# Design review of a minibinder against a DnaB-like helicase domain

The starting design was a 92-residue minibinder set against a mostly helical surface of a Corynebacterium DnaB-like helicase N-terminal domain-containing protein. All structures and changes in binding described here were computed, not measured.

Target sequence: MTTPTKESTRPAATSGKVQQDNDGAALTSPDYSSALHSTEAELSLLRGLLAARAGRVADLANRLDARDFYMPHHGAIYAAITVAAQRLHDEGHPDAPLQPDLIQQDLQAAGNLSDTVASALLQATSGKYLPPVMADVYRLADGLKRMRLHRALDSAGHELINAASSGTDDDIRRCMNQIAFLPHMAHRAGLEVA

Starting binder: MDDRMIIKQSLDEPGVYEVTIANPVIAAKLVKAVKAKGLKYKFKRLSKSGNVYSIKIYGVKSIQELVELLLEADPNADPEFVKPESSKSRRR

The interface centred on the target's F181, surrounded by V67, L70 and L71 from the binder's second helix and by P79 and F81 from the following loop. Nearby, the binder's Q9 and I63 met target N177. The loop also supplied polar contacts: D74 and D78 formed salt bridges with target R67 and R148, respectively, and its backbone hydrogen-bonded to target Q178 and H184.

## N76D

The loop edit N76D left computed binding essentially unchanged. Asparagine had hydrogen-bonded to target D65 and R188. Aspartate made a salt bridge with R188 and a backbone hydrogen bond to target R67, but put a negative charge beside D65. Attraction and repulsion may have cancelled, and the starting design remained the incumbent.

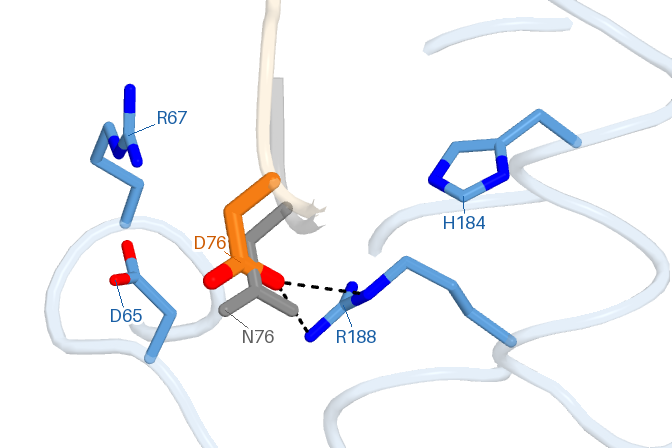
N76D near target D65, R67, H184 and R188, with the old side chain gray, the new one orange and target residues blue. In every panel, a dashed line is a polar contact in that particular model; the text goes by what most predictions agree on, which may be fewer bonds.

## L70Y

With L70Y, computed binding went down sharply. Leucine had rested against target F181 from the second helix, and the mutant could not be placed reliably. The larger, more polar tyrosine may have fitted poorly beside that ring.

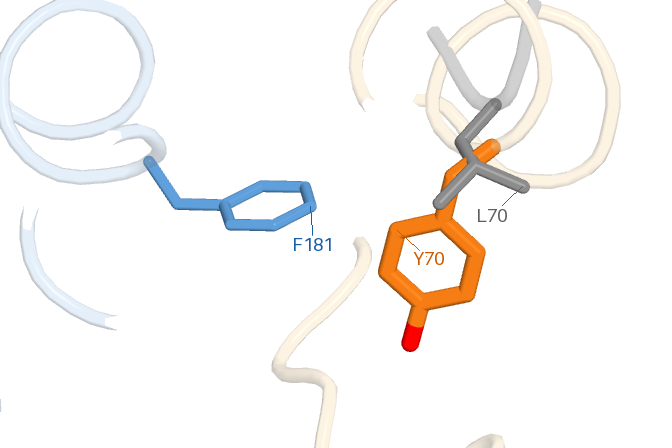
L70Y beside target F181.

## R4Y

R4Y was expected to reduce affinity. This arginine, in the binder's N-terminal loop, had only grazed target R67. That marginal contact did not explain the loss, and the mutant's position on the target was uncertain.

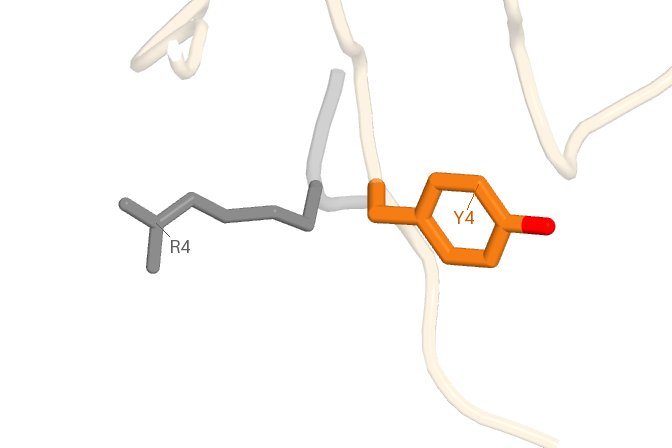
R4Y, with no target residue close enough to be drawn.

## D3N and A77Y

Together, the loop edits D3N and A77Y were expected to reduce affinity greatly. D3 had lain against target R67 and made a backbone hydrogen bond to it, while A77 had skimmed target F181. No dependable pose emerged. Removing a negative charge near arginine or crowding F181 with tyrosine could each have been responsible.

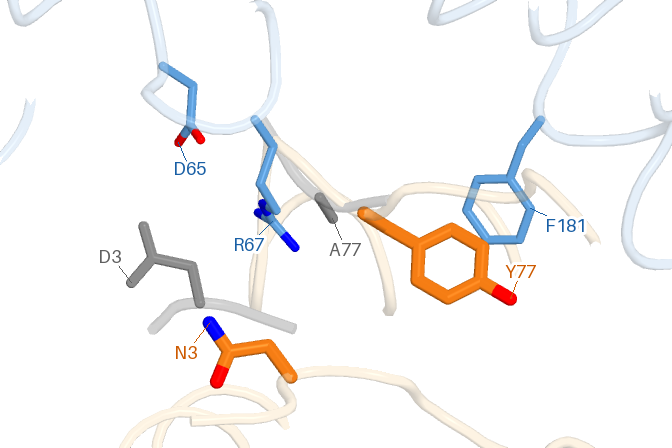
D3N and A77Y with target D65, R67 and F181.

## L71K

Computed binding fell steeply with L71K. The helix leucine had contacted target F181 and H184, and the mutant had no well-defined placement. Lysine probably brought charge to a spot better served by a nonpolar side chain.

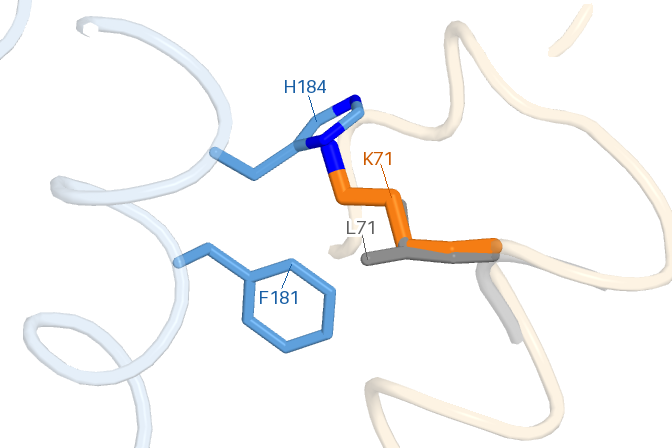
L71K laid onto the earlier design's pose, with target F181 and H184.

## L11Y and D74L

The mutant carrying L11Y and D74L showed a large drop in computed binding. Both positions lay in loops, L11 at the fringe of target D170 and R173, and D74 in a salt bridge with target R67. Leucine could not preserve that charge pair, a plausible cost, but the pose was uncertain and the tyrosine may also have contributed.

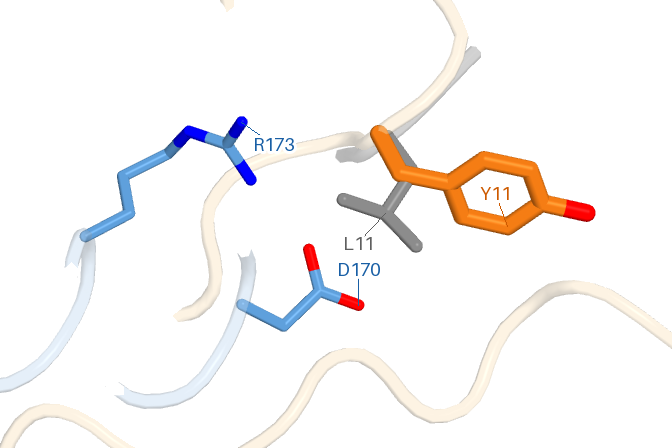
L11Y near target D170 and R173.

## I63L and N76Q

Combining I63L with N76Q was expected to reduce affinity. I63 had leaned on target N177 from the second helix, and N76 had hydrogen-bonded to target D65 and R188. Altered branching or a longer amide could have disturbed these contacts, though there was no trustworthy structure to check.

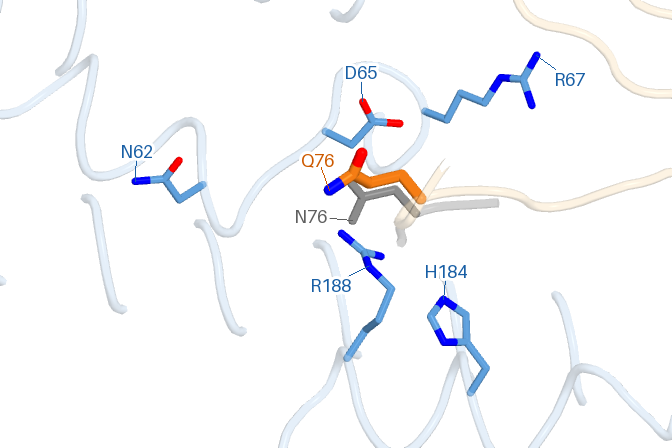
N76Q among target N62, D65, R67, H184 and R188.

## F81Q

F81Q sent computed binding far down. The loop phenylalanine had spanned target N177, Q178 and F181, with a backbone hydrogen bond to Q178. The mutant's placement was unresolved, but a flexible, polar glutamine probably could not replace the ring's broad surface.

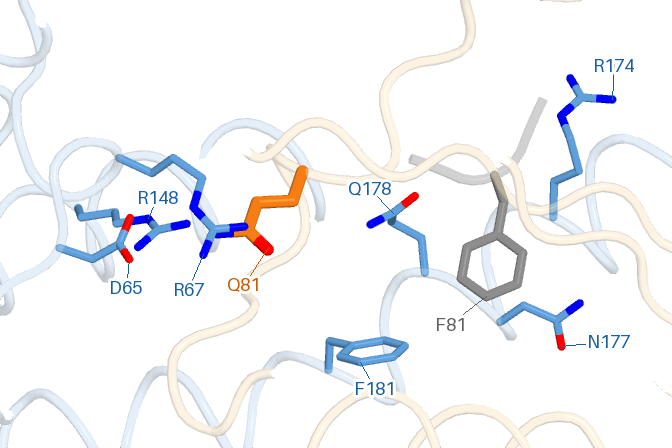
F81Q laid onto the earlier design's pose, with target residues including R174, N177, Q178 and F181.

## V67L and A77T

V67L with A77T made no appreciable difference to predicted affinity. On the helix, leucine kept valine's contact with target F181 and also reached A180. In the loop, threonine engaged F181 more fully than alanine had, but the binder's F81 lost touch with that ring. The contacts appeared to have been traded, and the starting design was retained.

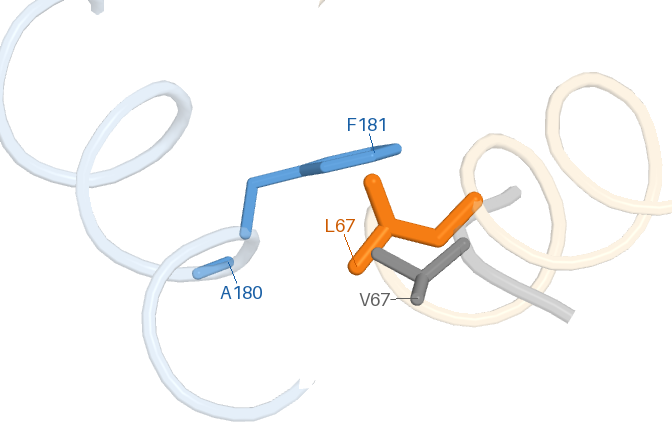
V67L beside target A180 and F181.

## R4L and L11I

Computed binding went down when R4L was paired with L11I. Both loop residues had sat at the interface's edge, R4 near target R67 and L11 near target D170 and R173. The mutant could not be positioned with confidence, and such faint contacts left the decline unexplained.

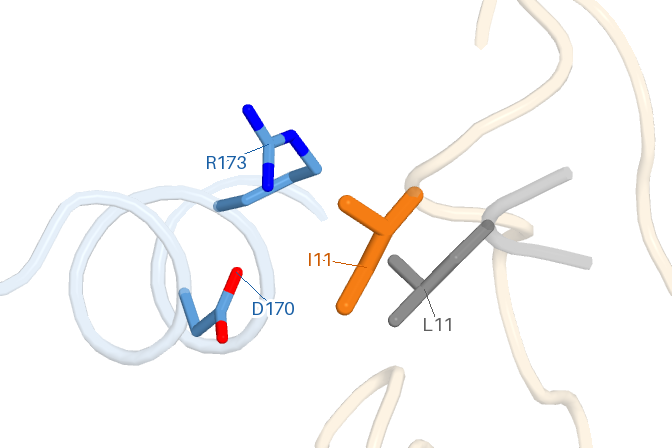
L11I near target D170 and R173.

## L71V

L71V was expected to enhance affinity greatly. Like leucine, valine contacted target F181 and H184. Elsewhere, the binder's V67 reached target A180, while its L70 and F81 lost contact with F181. A shorter nonpolar side chain may have let the helix settle differently, although the contacts alone did not explain so large a gain. This mutant became the incumbent.

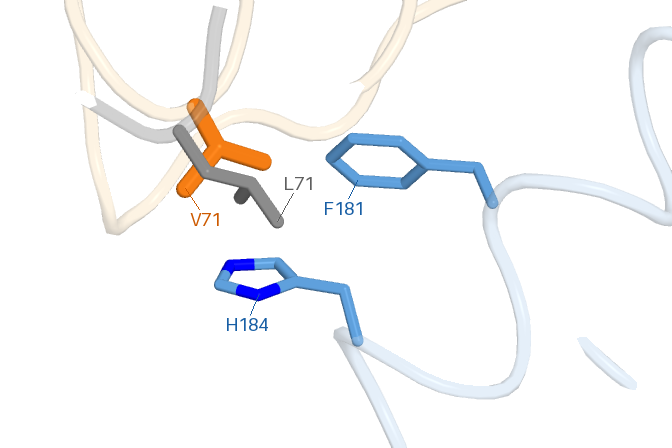
L71V beside target F181 and H184.

## I63L

Added to the new incumbent, I63L lowered computed binding. Isoleucine and leucine both met target N177 and A180, while the binder's L11 exchanged a contact with target D170 for one with R173. These small differences offered no clear cause, though isoleucine's shape may have suited this helix position better. The edit was dropped.

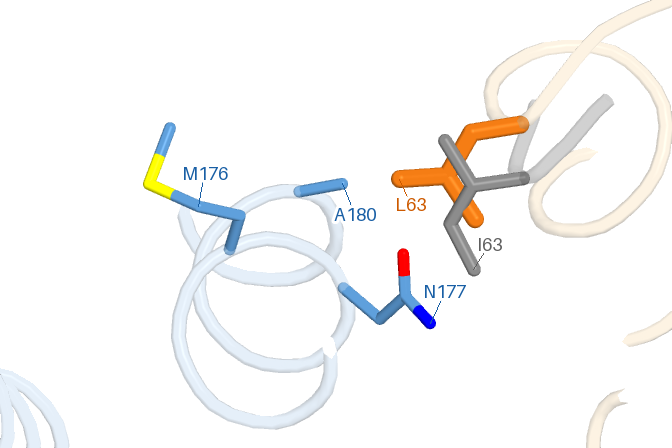
I63L with target M176, N177 and A180.

## N76D and E80K

With N76D and E80K together, computed binding went up. In the loop, E80 had only brushed target Q178, whereas lysine formed a salt bridge with target E159. Aspartate at 76 replaced asparagine's hydrogen bonds to target D65 and R188 with a salt bridge to R188, accepting a like charge near D65 and keeping a backbone hydrogen bond to target R148. The binder's I7, L70 and F81 gained contact with target F181 as V71 lost it, and its L11 left target D170.

Because N76D alone had been neutral in the starting design, the new lysine bridge was a plausible source of the gain, but E80K was never tested separately. Both edits joined L71V in the incumbent.

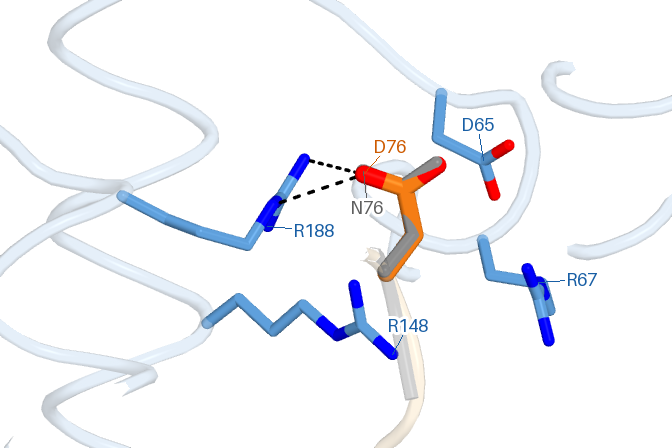
N76D with target D65, R67, R148 and R188.

## L70I

L70I was expected to enhance affinity over that incumbent. Both side chains lay against target F181, so no new partner accounted for the gain. Isoleucine branches closer to the backbone and may have fitted the ring more snugly, without tyrosine's bulk or hydroxyl. This helix edit was carried forward.

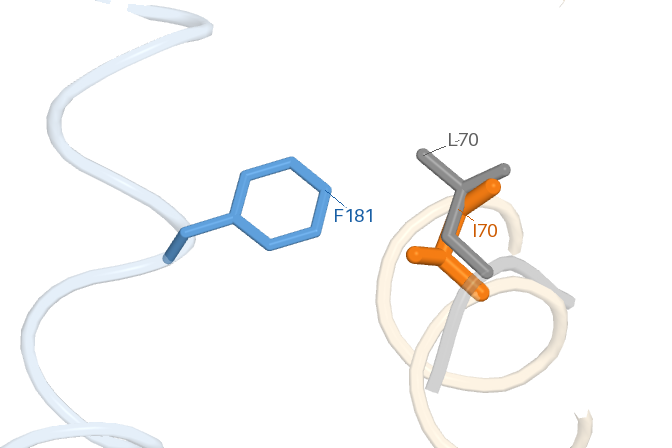
L70I beside target F181.

## V67K and D74Y

A steep fall in computed binding followed V67K with D74Y. The helix valine had covered target A180 and F181, and the loop aspartate had paired with target R67. No reliable pose was found. Placing charge on a nonpolar patch and removing a salt bridge were both likely costs, and their shares could not be separated.

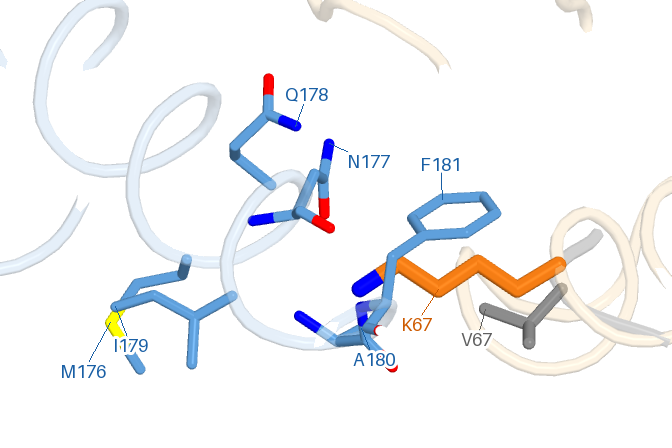
V67K laid onto the earlier design's pose, with target residues M176 through F181.

## L66F and F81D

The L66F and F81D mutant was expected to reduce affinity. On the helix, L66 had made no lasting target contact, and phenylalanine only skirted target N177 and F181. The binder's F81 had covered target R174, N177, Q178 and F181, with a backbone hydrogen bond to Q178, whereas aspartate formed a salt bridge with target R67 in a shifted pose.

The binder's R4 now paired with target D65 but approached the like-charged R67, and its L11 regained target D170. Binder I63, D76 and D78 lost packing against target A180, R188 and M185, respectively. The new charge pairs apparently did not make up for the lost packing, and the incumbent stood.

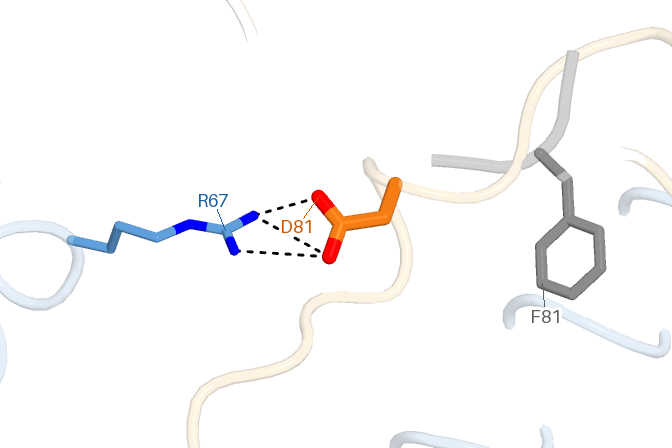
F81D with target R67, the old binder laid onto the new pose.

## The final design: L70I, L71V, N76D and E80K

The best design carried L70I, L71V, N76D and E80K. Its computed binding was far above that of the start, and its interface was predicted with confidence.

Final binder: MDDRMIIKQSLDEPGVYEVTIANPVIAAKLVKAVKAKGLKYKFKRLSKSGNVYSIKIYGVKSIQELVELIVEADPDADPKFVKPESSKSRRR

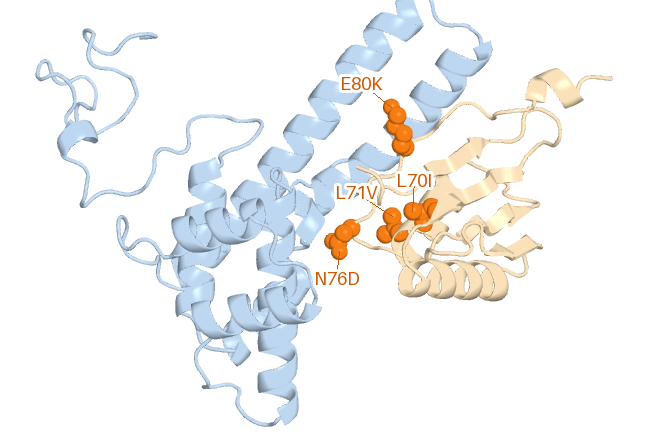
The whole final complex, with the target pale blue, the binder pale orange and side chains that differ from the start as orange spheres.

## What this target wants from a binder

The predictions favored compact, branched nonpolar side chains along the target helix bearing N177, A180, F181 and H184: isoleucine at binder positions 63 and 70, and valine at 67 and 71. Leucine at 67 was tolerated alongside A77T. The binder's P79 and aromatic F81 completed the cover of F181, while Q9 and the loop backbone supplied hydrogen bonds to target N177, Q178 and H184.

Around that core, the predictions favored complementary charges, with binder D74 facing target R67 and K80 facing target E159. Binder D76 paired with target R188, though it brought no gain alone.

They disfavored tyrosine at binder position 70, lysine at 71, leucine at 63 and glutamine at 81. Mutants that removed D74 or introduced K67 or D81 also fared worse, though each carried a second edit. Even the peripheral R4 deserved caution, since both mutants that replaced it lost computed binding.